Client: The target is a DUF192 domain-containing protein from a Paracoccaceae bacterium. Its sequence is: MIWYFVSLLKFALPVFSGLFLYGNILNASDDSFCDPENLEIVTTNKLLLYKVEVADTVYTRQKGLMNRKHLPSNRGMLFIFDRLHYAKMWMKNTSVVLDIIFVNELGIITKIIREAEPFSLKIHSSNRPVKFVLEVPSFGKNSNLINVGNSISHCYIENK

The starting binder is a 125-residue nanobody, numbered sequentially rather than by an antibody scheme: QVQLQESGGGLVQAGGSLRLSCAASGHTDNLASMGWFRQAPGKEREFVGAIIVDDGSTSYADSVKDRFTISRDNAKNTVYLEMNNLKPEDTAVYYCAARTFVLLPSGRTTLTPYWGQGTQVTVSS

The two are predicted to dock like this:
């Protein structure tokens, strides 16, 4: 069934529709499907699934996870900024112990602040320009598997 | 390389049920996830659902949530799609998909996808 696509594409397809061996984008071009709650972290040997809230406005980024009394270990928040910048994050009004994960425009983790102190006004800055910040509870089942150099996957990352 | 073999497609009446199977063979040591996509005539391929191999966590498209269930037999490297309360709009070719971990020269780990050949599901009214 699928094996026929190669022969047909070679005969009549315009170059602009090109079928590439390196992972034909026909299967990756599903822009009609985006569940903004789903986030995956690709670690050395495990794929970690998180259900996140998205903070992509001035208001939602400023509020963050403030005033949350409980946050399940597979939950979190993905902060999306308009441009690459040196992100500054804090734990103002935040009672949940969080790991703050800085992520560049390619979805690669560049810095992790582990067990950020609740309610602290200390500024945690990225070491490099970043486009995203991911905040997840500390001490989650798989928190120790997340490391600098791992990548995250989310539909808003690939679409930005 | 991973090879994926789907089975269980066919014709079913609306409101009925169908179970698809997908067996993975070849280099399956590094399977990260398995799942299902579908493509109706004239439409783009869309995500149906997936399961994380390590912990069994599942994710579903909203259109099939509560009607479809994904499960996996770890011993057989086989994923199942149980489809209940089928509707005519569920008519499509259903593709099994798998992703494996791949270590890049940089030392970073990424995912490589593999696809089955697809199986036709037709829901008649």
């Amino acid at each position: 069934m699928i094996w026929y696509f190669v022969s047909l594409l070679k005969f009549a397809l315009p170059v602009f529709s090109g079928l590439f061996l390196y992972g034909n984008i026909l299967n990756a071009s599903d822009d009609s499907f985006c569940d903004p709650e789903n986030l995956e972290i690709v670690t050395t040997n495990k794929l970690l699934l998180y259900k996140v809230e998205v903070a992509d406005t001035v208001y939602t980024r400023q509020k963050g996870l403030m005033n949350r009394k409980h946050l399940p270990s597979n939950r979190g928040m993905l902060f999306i900024f308009d441009r690459l910048h040196y992100a500054k994050m804090w734990m103002k009004n935040t009672s949940v112990v969080l790991d703050i994960i800085f992520v560049n425009e390619l979805g690669i983790i560049t810095k992790i602040i582990r067990e950020a102190e609740p309610f602290s006004l200390k500024i945690h800055s990225s070491n490099r320009p970043v486009k995203f910040v991911l905040e997840v509870p500390s001490f989650g089942k798989n928190s120790n598997l997340i490391n600098v150099g791992n990548s995250i996957s989310h539909c808003y990352i690939e679409n930005k | 390389q991973v090879q994926l073999q789907e089975s269980g497609g066919g014709l079913v009446q609306a409101g009925g049920s169908l179970r698809l199977s997908c067996a993975a063979s070849g280099h399956t040591d590094n399977l990260a996830s398995m799942g299902w996509f579908r493509q109706a005539p004239g439409k783009e391929r869309e995500f149906v659902g997936a399961i994380i191999v390590d912990d069994g966590s599942t994710s579903y498209a909203d259109s099939v949530k509560d009607r479809f269930t994904i499960s996996r037999d770890n011993a057989k490297n086989t994923v199942y799609l149980e489809m209940n309360n089928l509707k005519p709009e569920d008519t499509a070719v259903y593709y099994c998909a798998a992703r494996t971990f791949v270590l890049l020269p940089s030392g970073r780990t990424t995912l490589t996808p593999y696809w089955g050949q697809g199986t036709q599901v037709t829901v008649s009214s």

Where is the site?

Consultant: It centres on the target's strand residues N38, E40, V42 and L47 and the loop from T43 to K46. All structures and binding outcomes here are computer predictions, not measurements.

Client: The binder's F101, in CDR3, rests against target V42, N45, K46 and L47. Assuming the F101L variant were built, would it bind better than the start?

Consultant: Most likely, yes, so it becomes the current lead. L101 keeps only N45 and K46, but the binder shifts: its I52 reaches target L49 and its T109 reaches V42, while its S59 loses a hydrogen bond to N38. The smaller side chain may let neighbouring residues settle closer.

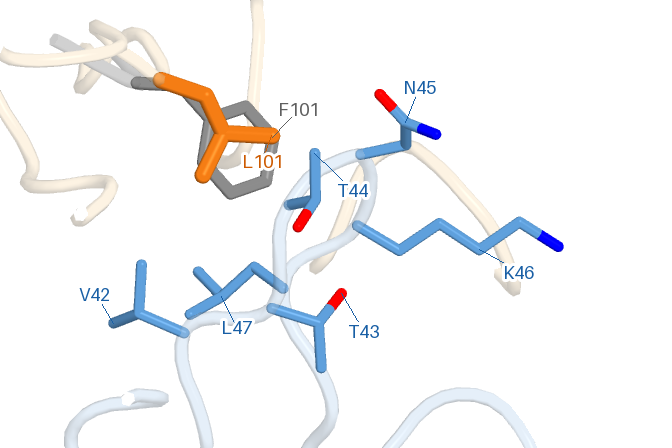
F101L beside target V42 and N45 to L47, with the old side chain gray, the new one orange and target residues blue. Dashes in these pictures mark polar contacts in a single prediction; the text counts only contacts that most of the models share.

Client: In CDR2, the binder's I52 lies against target L47 and L49. After I52Y, how well does it bind?

Consultant: Probably better than before, and the edit joins the current lead. Y52 keeps both leucines and also touches and hydrogen-bonds to target E40. In the adjusted pose, binder S59 regains its bond to N38. Tyrosine seems suited to this mixed patch, with a ring for the leucines and a hydroxyl for the carboxylate.

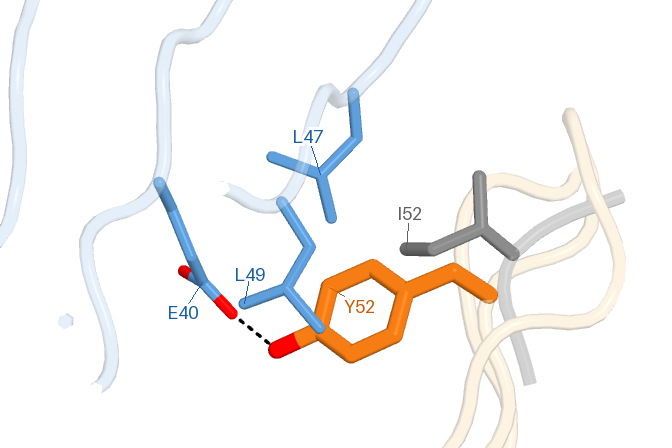
I52Y with target E40, L47 and L49.

Client: So Y52 engages target E40, L47 and L49. Is Y52L expected to increase affinity?

Consultant: No; a large decrease is expected, and no reliable pose emerges. Leucine is hydrophobic but shorter and cannot hydrogen-bond to E40, which may explain the loss.

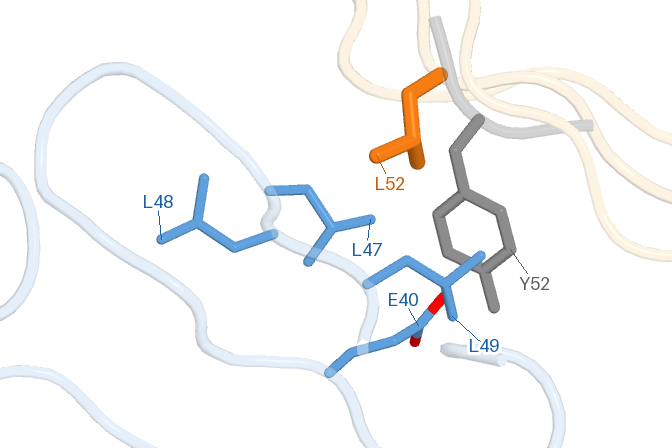
Y52L with target E40 and L47 to L49.

Client: With the same tyrosine contacts at stake, how does Y52V look for binding?

Consultant: Poor; predicted binding deteriorates sharply. V52 only grazes target L47 and L49, and as the binder moves, its L111 comes off L47. Valine is probably too small to fill the space.

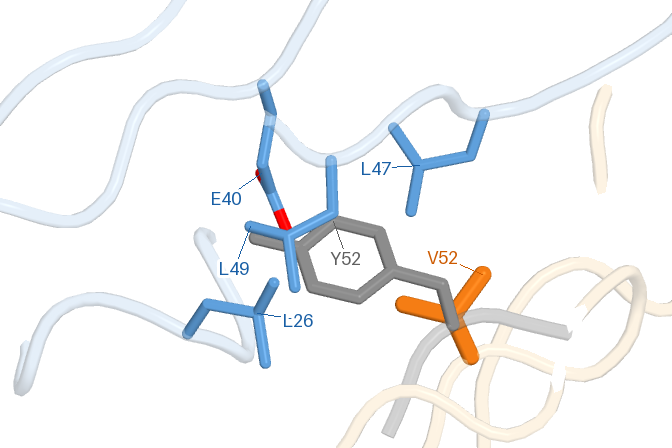
Y52V with target L26, E40, L47 and L49.

Client: The binder's T58, in CDR2, just brushes target L49 and K51. Does T58I leave binding unchanged?

Consultant: Yes, essentially unchanged in the prediction, and the current lead stays. The pose moves and I58 makes no lasting contact, so this position seems to contribute little.

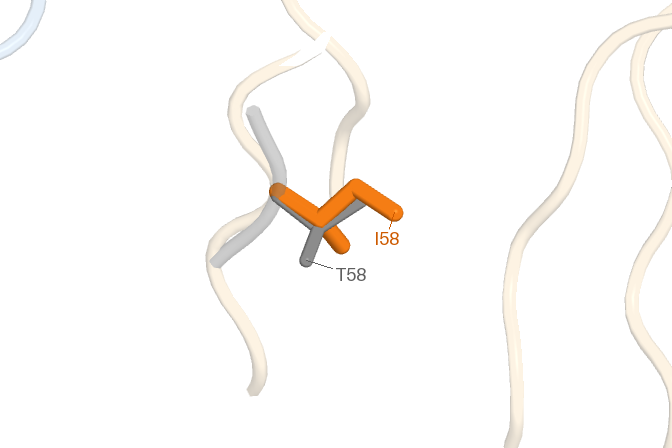
T58I, with the old binder overlaid on the new pose and no target residue near enough to draw.

Client: In CDR3, the binder's R99 forms a salt bridge with target E40. Assuming the R99I variant were built, would it beat the current lead?

Consultant: Probably not; it would fall far short. It has no dependable pose. Isoleucine offers neither charge nor hydrogen bonds, presumably leaving E40 short of a partner.

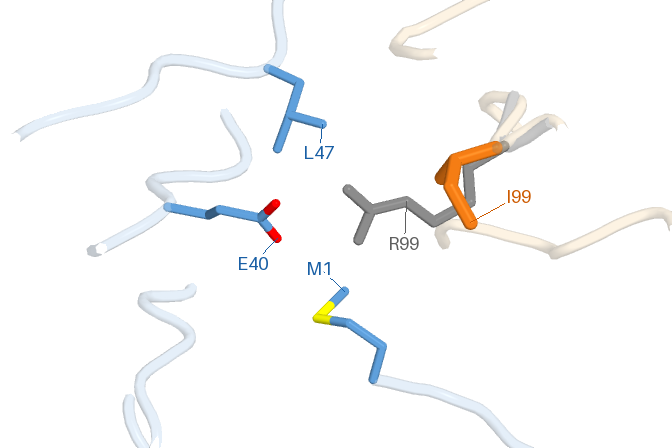
R99I overlaid on the earlier design's pose, with target M1, E40 and L47.

Client: Back to the binder's Y52, which bonds to target E40 and covers L47 and L49. After Y52H, how well does it bind?

Consultant: Probably much less well than before. H52 still meets both leucines, but it hydrogen-bonds to the L47 backbone instead of E40, and the shifted binder loses the bond from S59 to target N38. A polar ring alone seems insufficient; tyrosine's reach probably matters.

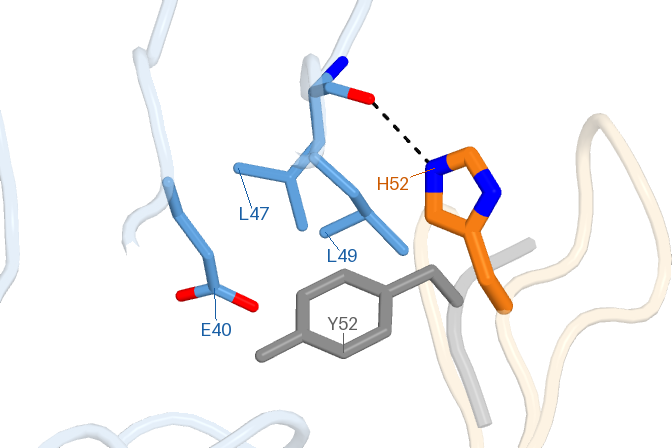
Y52H with target E40, L47 and L49.

Client: Is R99Y, replacing the arginine paired with target E40, expected to increase affinity?

Consultant: No; a steep decrease is expected, with no trustworthy pose. Tyrosine can donate a hydrogen bond, but a rigid, neutral ring is probably a poor substitute for a long, charged side chain.

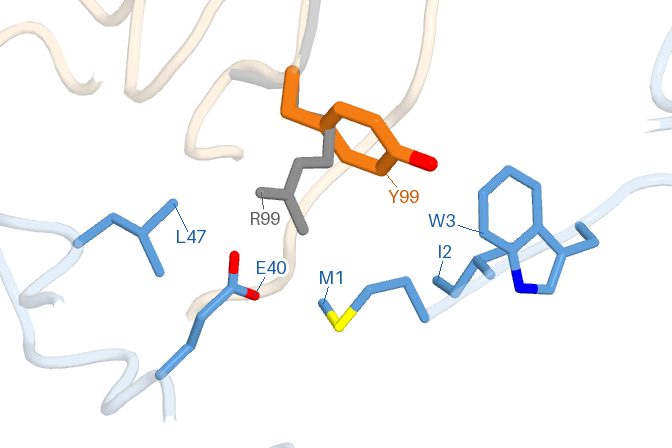
R99Y overlaid on the earlier design's pose, with target M1 to W3, E40 and L47.

Client: The binder's L111, in CDR3, sits against target V42 and L47. How does L111Q look for binding?

Consultant: Poor; modelled binding falls a long way, and the binder cannot be placed with confidence. Those target side chains are nonpolar, so an amide buried against them would likely give up water without finding new partners.

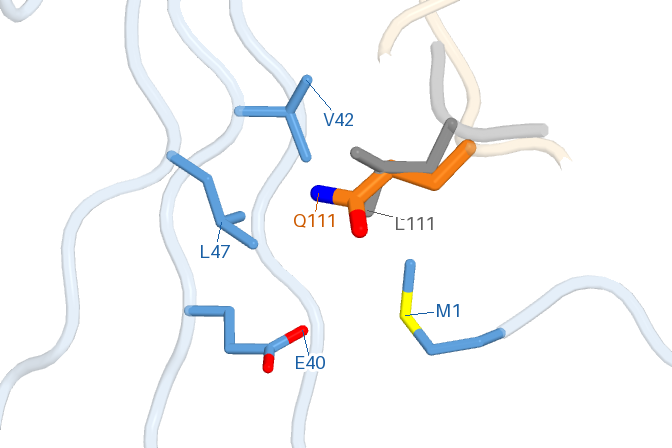
L111Q overlaid on the earlier design's pose, with target M1, E40, V42 and L47.

Client: The binder's L101 touches target N45 and K46. Does L101E leave binding unchanged?

Consultant: No, predicted binding goes down heavily, and no clear pose is found. A nearby lysine does not guarantee a useful salt bridge. Since phenylalanine and leucine both dock here, the position probably needs nonpolar packing against the loop.

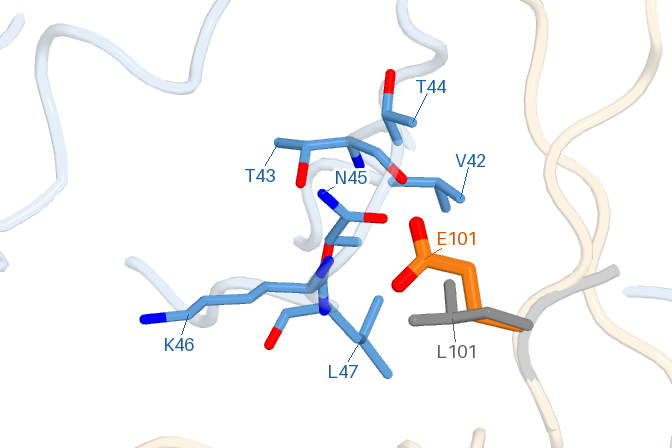
L101E overlaid on the earlier design's pose, with target V42 through L47.

Client: R99K swaps the arginine that bridges to target E40 for another positive residue. Would that variant beat the current lead?

Consultant: Probably not; it would trail badly. K99 still forms the salt bridge, though the pose shifts, so the contacts don't explain the drop. Arginine's longer reach and flat, multi-donor tip may matter beyond its charge.

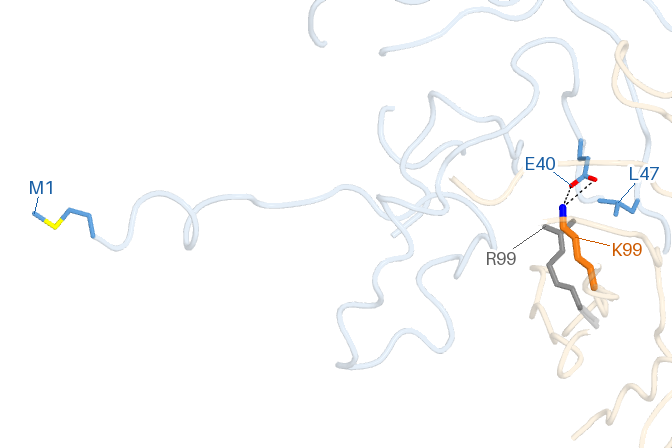
R99K with target M1, E40 and L47.

Client: In CDR2, the binder's D54 touches target K46 and makes a salt bridge with it. After D54Y, how well does it bind?

Consultant: Probably better than before, so D54Y is carried into the current lead. The salt bridge goes, but in a shifted pose Y54 lies against target K46, L48 and the helix residue L145. Covering that nonpolar surface plausibly outweighs the charge pair.

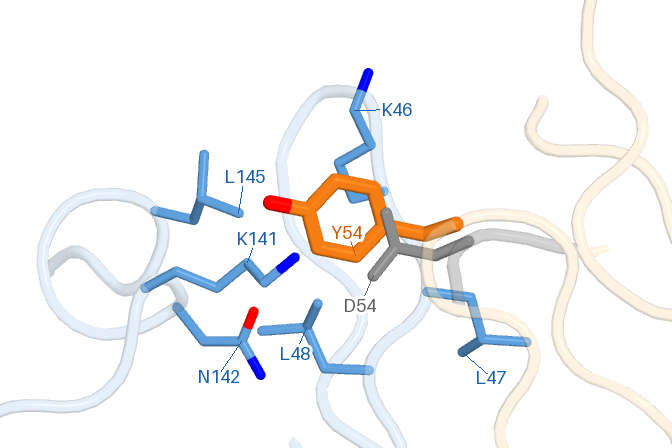
D54Y with target K46, L48 and L145.

Client: The binder's S59, in CDR2, now hydrogen-bonds to target N38 and K51. Is S59Y expected to increase affinity?

Consultant: No; a major decrease is expected, without a convincing pose. Tyrosine also has a hydroxyl, but holds it much farther out, and its ring may crowd a spot that fits serine.

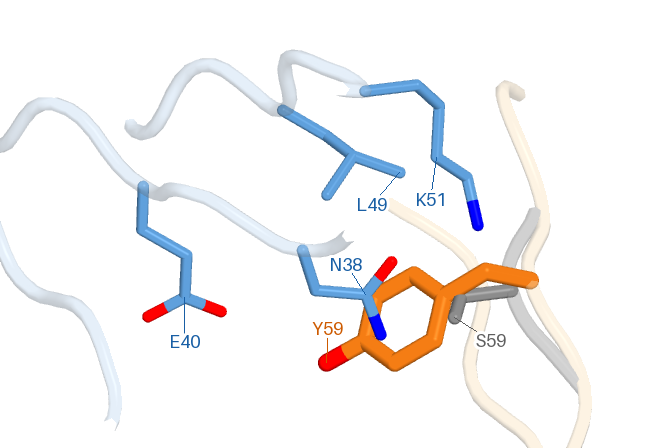
S59Y overlaid on the earlier design's pose, with target N38, E40, L49 and K51.

Client: In CDR1, the binder's S33 makes only glancing contact with target L47. How does S33N look for binding?

Consultant: Unremarkable, with predicted binding about the same, so the current lead keeps serine. The pose shifts and N33 sits more fully against L47, but a polar amide probably gains little from a leucine.

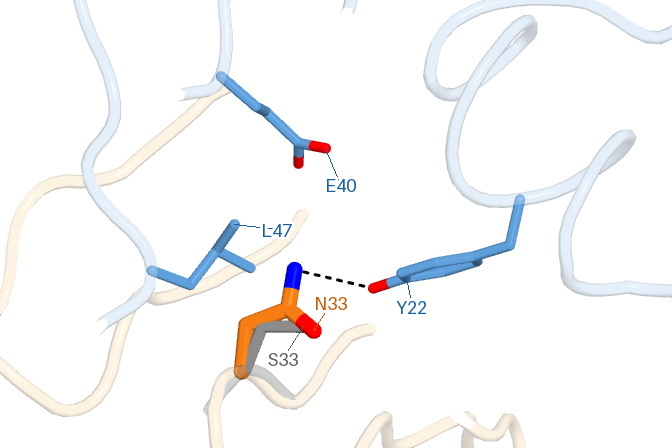
S33N, with the old binder overlaid on the new pose, near target Y22, E40 and L47.

Client: The binder's D55, in CDR2, has no stable contact with the target. Does D55K leave binding unchanged?

Consultant: No, computed binding goes down drastically, and no firm pose remains. Direct contacts don't account for this. The aspartate may help shape CDR2, or the reversed charge may be unwelcome near the target's lysines.

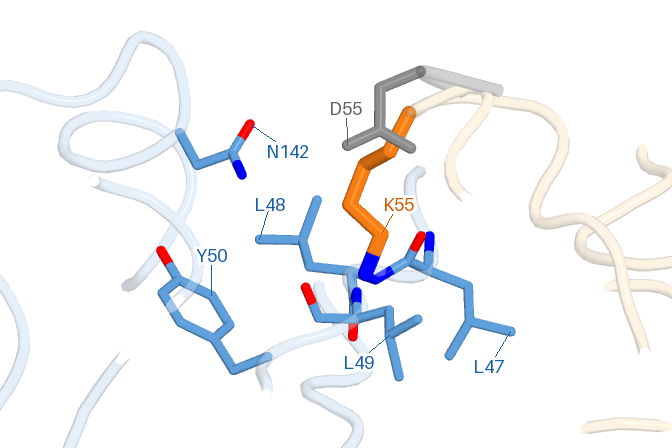
D55K overlaid on the earlier design's pose, with target L47 to Y50 and N142.

Client: The binder's Y54 covers target K46, L48 and L145. Assuming the Y54Q variant were built, would it beat the current lead?

Consultant: Probably not; it would be far weaker. Q54 keeps K46 and hydrogen-bonds to the target's L47 backbone, but loses L48 and L145. The binder also moves, taking its T109 off target T44. As with aspartate, a smaller polar group seems unable to match the ring's packing.

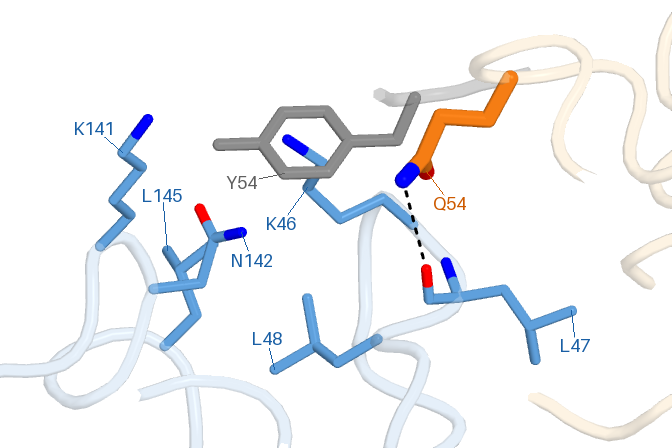
Y54Q with target K46 to L48 and L145.

Client: The binder's A32, in CDR1, nestles against target L47. After A32P, how well does it bind?

Consultant: Probably far less well than before, with no credible pose. Proline restricts the backbone and removes its amide hydrogen, which may distort CDR1 beside L47.

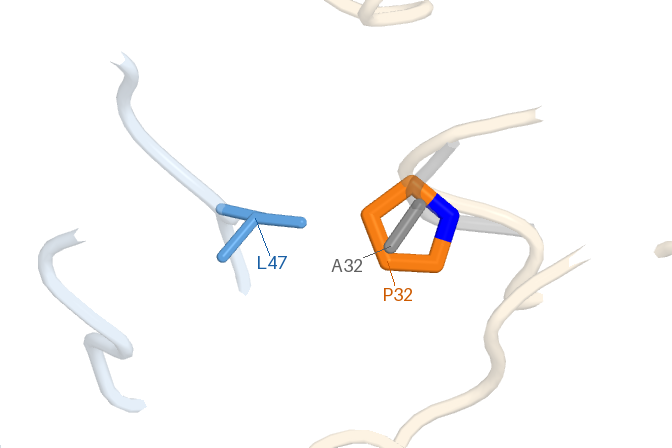
A32P overlaid on the earlier design's pose, with target L47.

Client: Which design is best overall?

Consultant: The one carrying F101L, I52Y and D54Y. It is predicted to bind far better than the start, through a confidently modelled interface. Its sequence is: QVQLQESGGGLVQAGGSLRLSCAASGHTDNLASMGWFRQAPGKEREFVGAIYVYDGSTSYADSVKDRFTISRDNAKNTVYLEMNNLKPEDTAVYYCAARTLVLLPSGRTTLTPYWGQGTQVTVSS

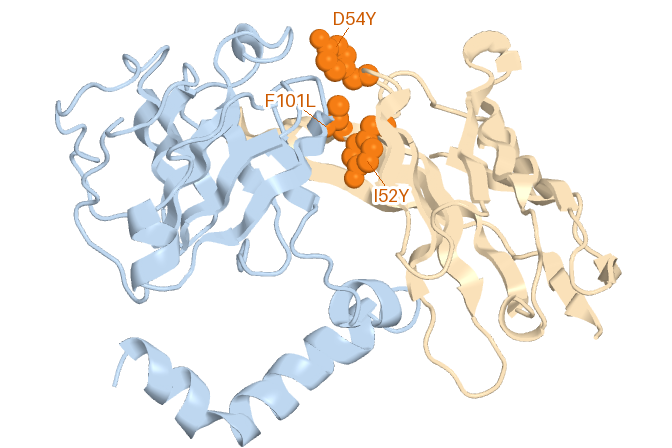
The whole final complex, with the target pale blue, the binder pale orange and side chains that differ from the start as orange spheres.

Client: What does this target want from a binder?

Consultant: The predictions favor nonpolar packing around the target's L47, with well-placed partners for its E40. On the binder, that means tyrosine at 52 to span E40, L47 and L49, arginine at 99 for the salt bridge, and tyrosine at 54 to cover K46, L48 and L145. They also favor leucine at 101 against the N45 and K46 loop, leucine at 111 against V42 and L47, and small residues at 32 and 59, alanine and serine. Binder T109 on target V42 and T44, and framework R45 and F47 on target S29 and F33, complete the interface, though no variant tests them.

The predictions argue against smaller side chains at binder positions 52 and 54, charged or polar replacements for the leucines at 101 and 111, bulk at 59, proline at 32, and lysine at 55 or even 99. Positions 33 and 58 each tolerate the edit tried, without predicted gain.